The target is an HNH endonuclease: MPIDLKLYHPKWSLISRLVRYRRAGNKCEWCGAPNGQVVARGTGRDAGTYMLSGGQVFDATNGKALGRRDNYVARAHVKIILTVAHLDQDPGHNRFHNLAALCQRCHLNYDRWDNYRRRFHKGQFSLAL

The starting binder is a nanobody, numbered sequentially along its chain: QVQLVESGGGLVRPGGSLRLSCAASGSTSSINVMGWYRQAPGKQRELVARISGVGFIAYADSVKGRFTISRDNAKNAVYLQMNSLKPEDTAVYYCNALDMGDGFTPYWGQGTQVTVSS

Backbone model:
């Protein structure tokens, strides 16, 4: 869905920075992936994980630390870029509990679900109100 | 499939405290965000608190400073310590868990009643 900046709070840039840097501590709030760092995304036996440059591996779904792995099978190396999602998809609803700083993978997964919900399951709950 | 079981609700006087517990069972390996919502009679269900699998927390403004959410990832359990309770906190409290494996599946508990009254 394209972003309509006219629907956003006038100080959205500041709100987004506060959520990403202060509240989230510069990490994805769902999986812990660190903003601005290049991580490996796993495949094969390492599918569903990401690895930091120091060799620490995490579950990409829940952020659980999985220890260090030798010979990590990487699908790609990606730079983590946090963006802030409105969990009810209303860009005018800027209470901090309606916002989440998410990496590209977590944000895409959320957007995919929200698109499905809006198309086929109108009236189902929102993550925030 | 995931089942959520809440406990800890009850009747308490204003200023009192309660601790809610919620345990997830079943196919829980992809559960990430867990939390608490509440619904008072005639009102919409609203967020109270949520906590991600990595420990990031959000609170509704009306409970911030009075309620504390915590989580035991090994048990897939979430807890809500509710202090300084007010009559406006009276509601059915629902546990919520989000399965984020392939897609996004919300699960809900049956609810536990919290009543704050003199």
């Amino acid at each position: 869905m394209p972003i309509d900046l006219k629907l956003y709070h006038p100080k959205w840039s500041l709100i987004s920075r506060l959520v990403r840097y202060r509240r989230a501590g510069n990490k994805c709030e769902w999986c812990g992936a660190p903003n601005g760092q290049v991580v490996a995304r796993g495949t094969g036996r390492d599918a569903g994980t990401y690895m930091l440059s120091g060799g620490q591996v995490f579950d990409a779904t829940n952020g659980k630390a999985l220890g260090r792995r030798d010979n990590y099978v990487a699908r790609a190396h990606v730079k983590i870029i946090l963006t802030v999602a409105h969990l009810d998809q209303d860009p005018g609803h800027n209470r901090f509990h309606n916002l989440a700083a998410l990496c590209q993978r977590c944000h895409l997964n959320y957007d995919r679900w929200d698109n499905y919900r809006r198309r086929f399951h109108k009236g189902q709950f929102s993550l925030a109100l | 499939q995931v089942q959520l079981v809440e406990s800890g609700g009850g009747l308490v006087r204003p200023g009192g405290s309660l601790r809610l517990s919620c345990a997830a069972s079943g196919s829980t390996s992809s559960i990430n965000v867990m939390g608490w919502y509440r619904q008072a009679p005639g009102k919409q269900r609203e967020l109270v608190a949520r906590i991600s699998g990595v420990g990031f927390i959000a609170y509704a403004d009306s409970v911030k400073g009075r309620f504390t959410i915590s989580r035991d990832n090994a048990k897939n359990a979430v807890y809500l310590q509710m202090n300084s309770l007010k009559p406006e906190d009276t509601a059915v409290y629902y546990c919520n868990a989000l399965d984020m494996g392939d897609g996004f599946t919300p699960y809900w508990g049956q609810g536990t009643q919290v009543t704050v009254s003199s």

All structures and binding effects here are computed predictions, so experiments might tell a different story.

## N32→D in CDR1

Would N32→D be a step backward for this binder? Yes, predicted binding worsens sharply. The binder's N32 hydrogen-bonds to the backbone of target W30 and T61 and rests against W30 and N62, while the variant cannot be placed reliably. Aspartate has a similar shape, so the likely trouble is its charge or its missing hydrogen-bond donor.

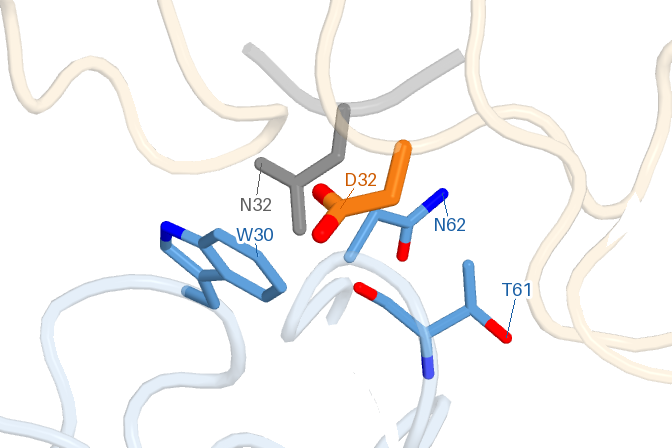
N32→D beside target W30, T61 and N62, with the old side chain in gray, the new one in orange and target residues in blue. These views use one predicted model apiece and draw its polar contacts as dashes; the discussion ignores those that don't recur across predictions.

## F56→I in CDR2

Is there any binding benefit from F56→I? Yes, a predicted benefit. Isoleucine keeps phenylalanine's contacts with target A24 and E29 and adds R23, suggesting that a compact, branched side chain fits better than a flat ring. This variant becomes the template, the design on which further mutations are made.

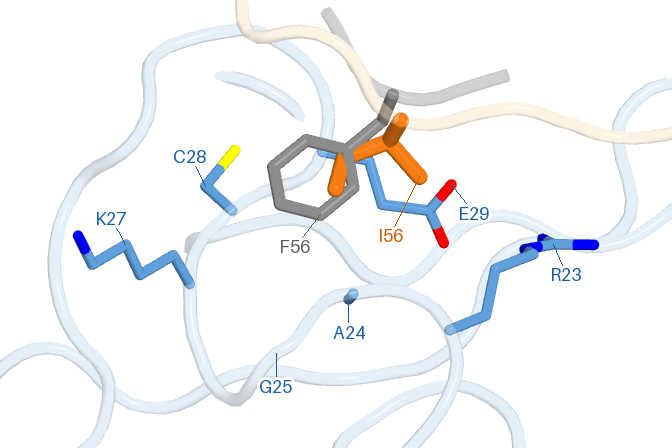
F56→I near target R23, A24 and E29.

## N32→D with S52→R

Would N32→D and S52→R together make a stronger or weaker binder? Much weaker, by prediction. In the template, S52 hydrogen-bonds to the backbone of target E29, and both S52 and N32 touch target W30. The variant has no trustworthy binding mode, but N32→D does that alone, so arginine's share is unknown.

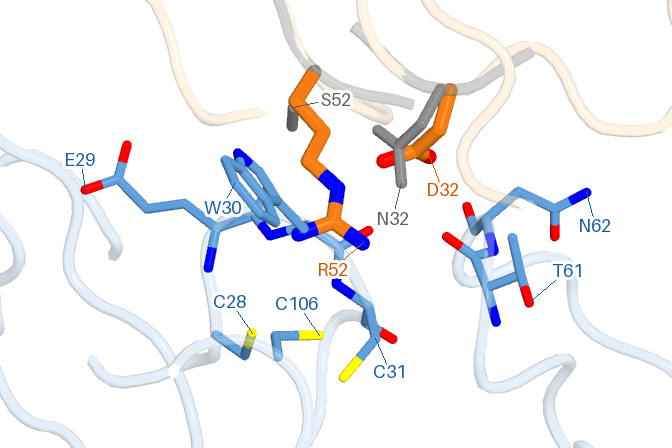
S52→R and N32→D overlaid on the template's pose, near target E29, W30 and T61.

## S52→H in CDR2

Will the target be bound less tightly after S52→H? Yes, far less tightly in the model, with no dependable placement. Serine's small hydroxyl reaches the backbone of target E29 right beside W30, and a histidine ring probably cannot make that bond in the same space.

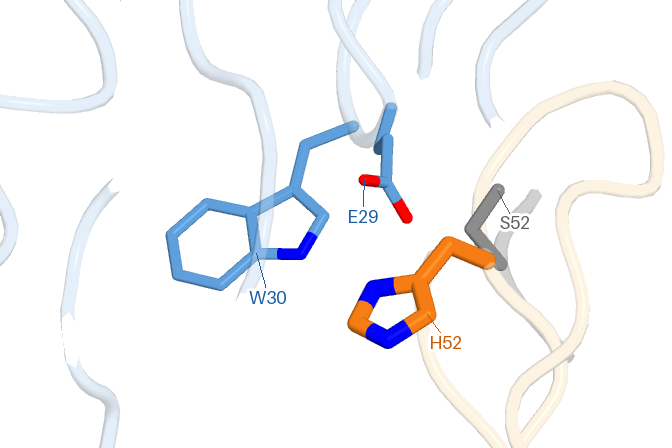
S52→H overlaid on the template's pose, beside target E29 and W30.

## G101→N in CDR3

Is G101→N a gain, a loss or a wash? A predicted wash. Either residue only grazes target T61. The binder's M100 picks up a contact with target T61, and its P106 one with target W113, but these bring no evident advantage. The template keeps glycine.

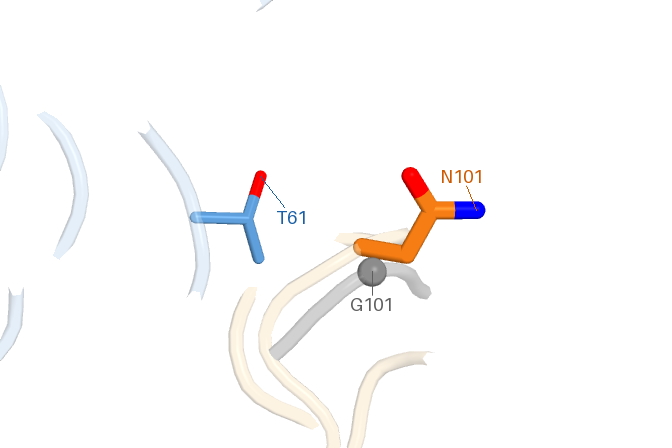
G101→N beside target T61.

## V33→F with A58→T

Is a variant with V33→F and A58→T likely to gain or lose affinity? It is expected to lose a great deal. The template's V33 sits against target W30 and its A58 against target H97, whereas the variant's position is uncertain. Phenylalanine may crowd W30, though the two mutations cannot be judged separately.

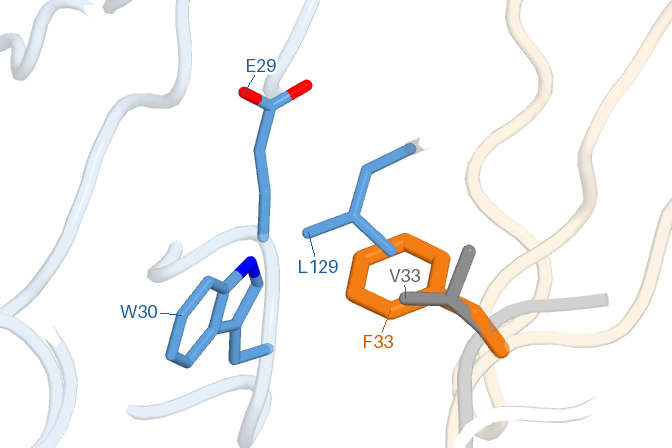
V33→F near target E29, W30 and L129.

## G53→N with A58→G

Would G53→N plus A58→G set the binder back? Yes, modelled binding falls steeply, and no convincing complex emerges. One mutation adds a polar side chain where glycine just brushes target N62, and the other removes the methyl group that meets target H97. Either could be responsible.

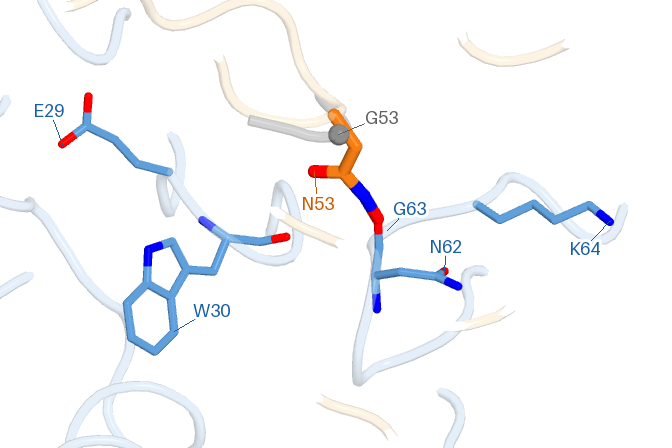
G53→N near target W30, N62 and G63.

## G53→E in CDR2

Does G53→E bring any binding benefit? None; it is a large predicted liability. The template's G53 makes only glancing contact with target N62, yet the variant cannot be positioned with confidence. Perhaps this part of the loop cannot accommodate a long, charged side chain.

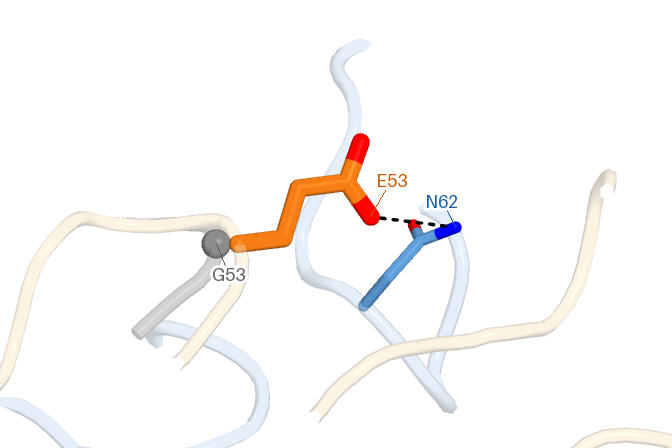
G53→E beside target N62.

## I57→R in CDR2

With I57→R, would you call the binder stronger or weaker? Stronger, according to the prediction. Both isoleucine and arginine merely skim target R23, so the contacts do not explain the gain. R57 joins I56 in the template.

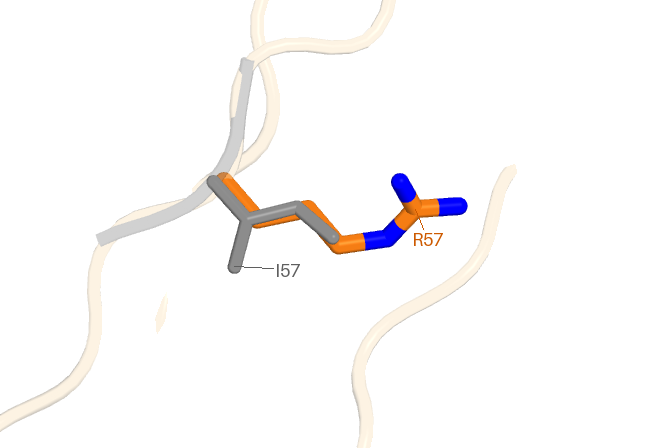
I57→R, with no target residue close enough to be drawn.

## N32→V with A58→P

Will the target be held less tightly after N32→V and A58→P? Yes, the predicted hold is far looser, with no reliable arrangement. Valine cannot replace asparagine's hydrogen bonds to target W30 and T61, and proline may distort the binder's backbone near target H97. The blame cannot be divided between them.

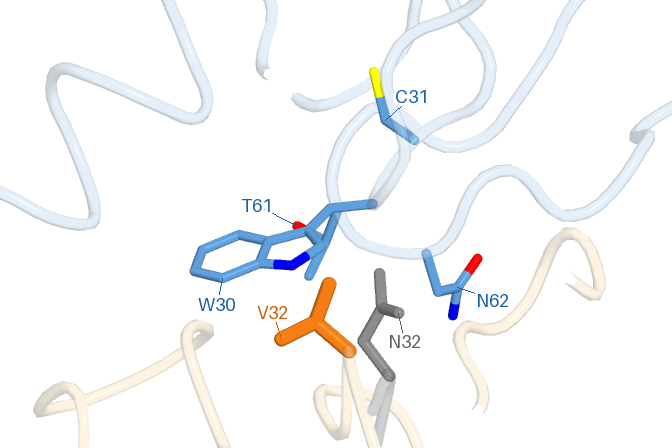
N32→V near target W30, C31, T61 and N62.

## N32→I in CDR1

A quick check on N32→I: gain, loss or wash? A large computed loss, leaving the binding mode unresolved. Isoleucine could in principle lean on target W30, but its side chain cannot bond to the backbone there or at T61. Those bonds appear to be asparagine's main contribution.

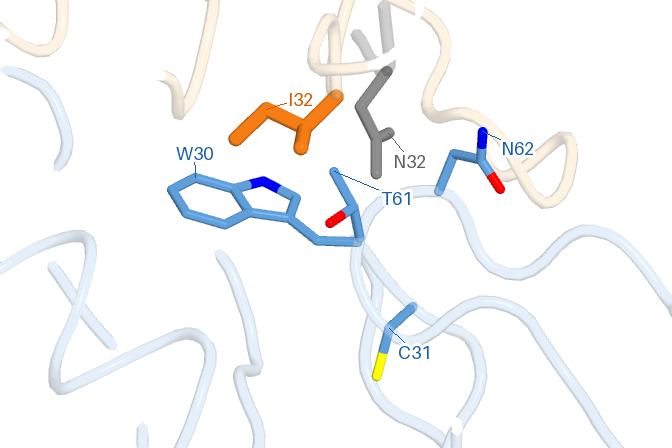
N32→I near target W30, C31, T61 and N62.

## S52→L in CDR2

Should we expect S52→L to raise or lower affinity? Predicted affinity drops heavily, and the variant finds no credible fit. Leucine adds bulk beside target W30 and lacks the hydroxyl that bonds to the backbone of target E29. As with histidine, the site seems to need something small and polar.

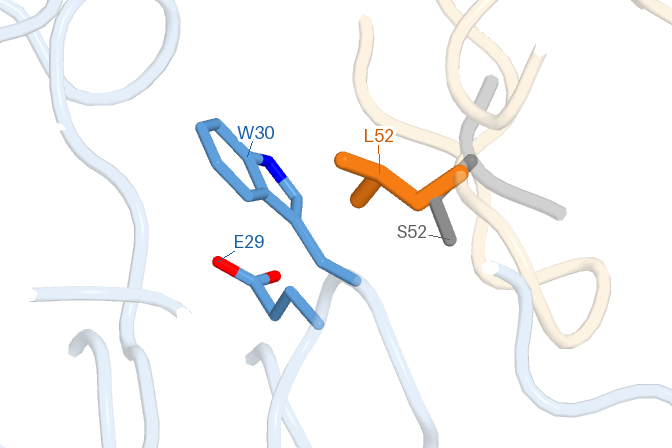
S52→L beside target E29 and W30.

## F104→H in CDR3

Would F104→H be a step backward? Yes, a long one for predicted binding. The template's F104 nestles among target W30, N109, Y110 and W113, with a backbone hydrogen bond to W113. The variant cannot be placed securely, plausibly because histidine is too small and polar for this largely aromatic pocket.

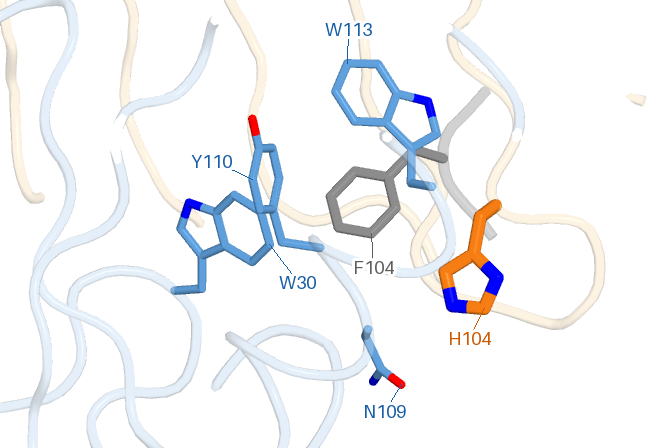
F104→H among target W30, N109, Y110 and W113.

## I56→F in CDR2

Is there any benefit from I56→F, now that the binder carries R57? None; the model makes it a major liability. Phenylalanine keeps the contacts with target R23, A24 and E29 and even adds K27, but the binder's V54 loses touch with target W30. The ring may nudge the loop out of place.

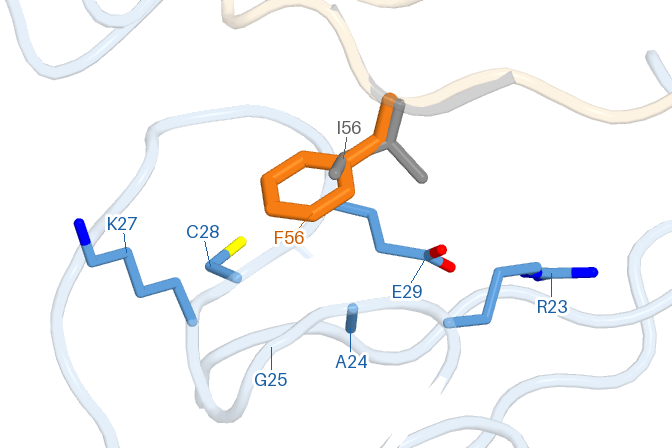
I56→F near target R23, A24, K27 and E29.

## N32→E with F104→L

Do N32→E and F104→L give a stronger or weaker binder? A far weaker one in the prediction, with no clear bound position. Glutamate cannot donate asparagine's hydrogen bonds to target W30 and T61, and leucine removes the ring that meets target W30, Y110 and W113. Neither effect is isolated here.

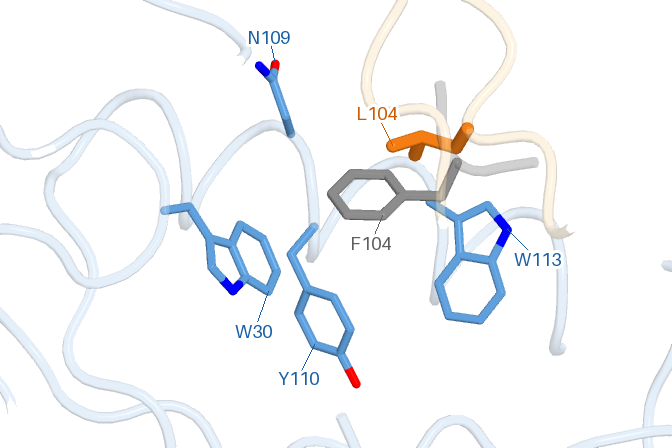
F104→L overlaid on the template's pose, among target W30, N109, Y110 and W113.

## Y59→F in CDR2

Will Y59→F loosen the hold on the target? No, modelled binding is about equally tight. Both rings have only marginal contact with target H97, so the hydroxyl seems to matter little. The template keeps tyrosine.

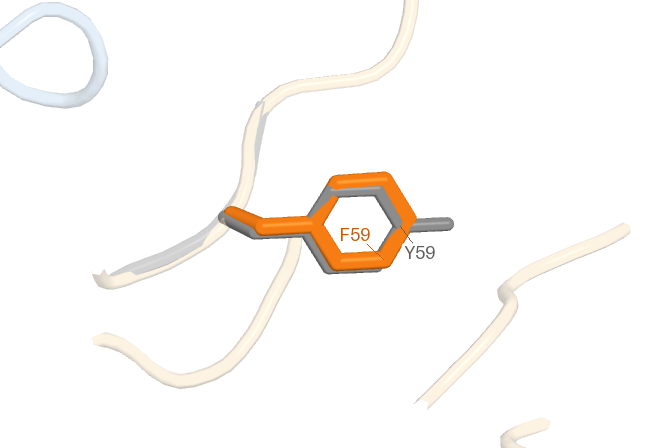
Y59→F, with no target residue close enough to be drawn.

## G53→P with A58→V

Do G53→P and A58→V add up to a gain, a loss or a wash? A predicted gain, and both enter the template. Proline settles against target N62, which glycine hardly reaches, while valine keeps alanine's contact with target H97 and adds R23.

Elsewhere, the binder's V54 trades target W30, C31 and G63 for K27, and its Y37 gains target L129. Modest nonpolar additions may fill spare room, though neither mutation can be credited alone.

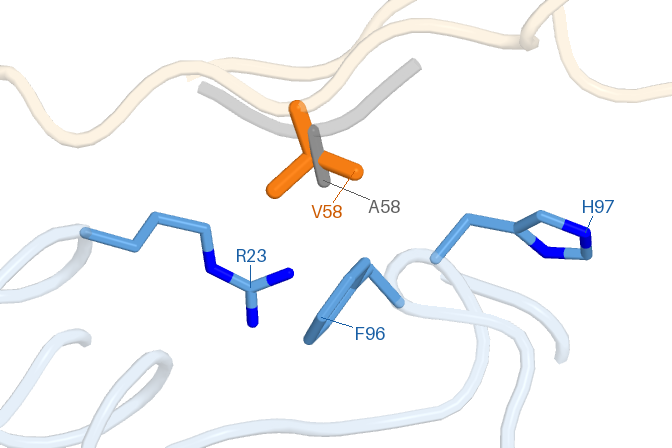
A58→V near target R23, F96 and H97.

## V33→G with F104→M

Is the variant with V33→G and F104→M likely to gain or lose affinity? It is predicted to lose heavily, with no well-defined complex. Both original residues touch target W30, and F104 also meets target N109, Y110 and W113. Removing one side chain and making the other flexible probably loosens this cluster, but their separate costs are unknown.

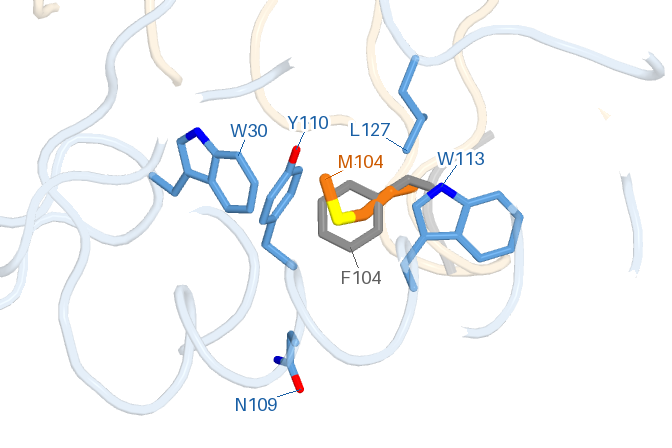
F104→M among target W30, N109, Y110, W113 and L127.

## What the target wants

The best design overall carries G53→P, F56→I, I57→R and A58→V. Its predicted binding is far better than the starting binder's, and its modelled interface is moderately confident.

Its sequence is: QVQLVESGGGLVRPGGSLRLSCAASGSTSSINVMGWYRQAPGKQRELVARISPVGIRVYADSVKGRFTISRDNAKNAVYLQMNSLKPEDTAVYYCNALDMGDGFTPYWGQGTQVTVSS

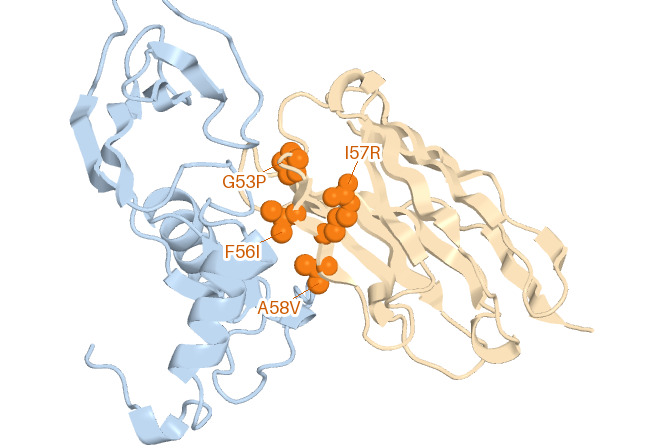
The whole final complex, with the target in pale blue, the binder in pale orange and side chains that differ from the start as orange spheres.

The predictions favor a binder that surrounds target W30 with N32, V33, M100 and F104 while hydrogen-bonding to the nearby backbone. That means asparagine at binder position 32, a small serine at 52, and phenylalanine at 104 for the pocket lined by target Y110 and W113. The binder's R50 also bonds to the backbone of target H97 and L99, though no variant tests it.

The predicted gains lie in CDR2: isoleucine at 56 facing target R23, A24 and E29, and proline at 53 paired with valine at 58, all compact and nonpolar. Arginine at 57 is favored too, for unclear reasons, while the mutations tried at 59 and 101 make little difference.

The predictions argue against acidic or nonpolar replacements at binder position 32, bulk at 52, glutamate at 53, phenylalanine at 56 and histidine at 104.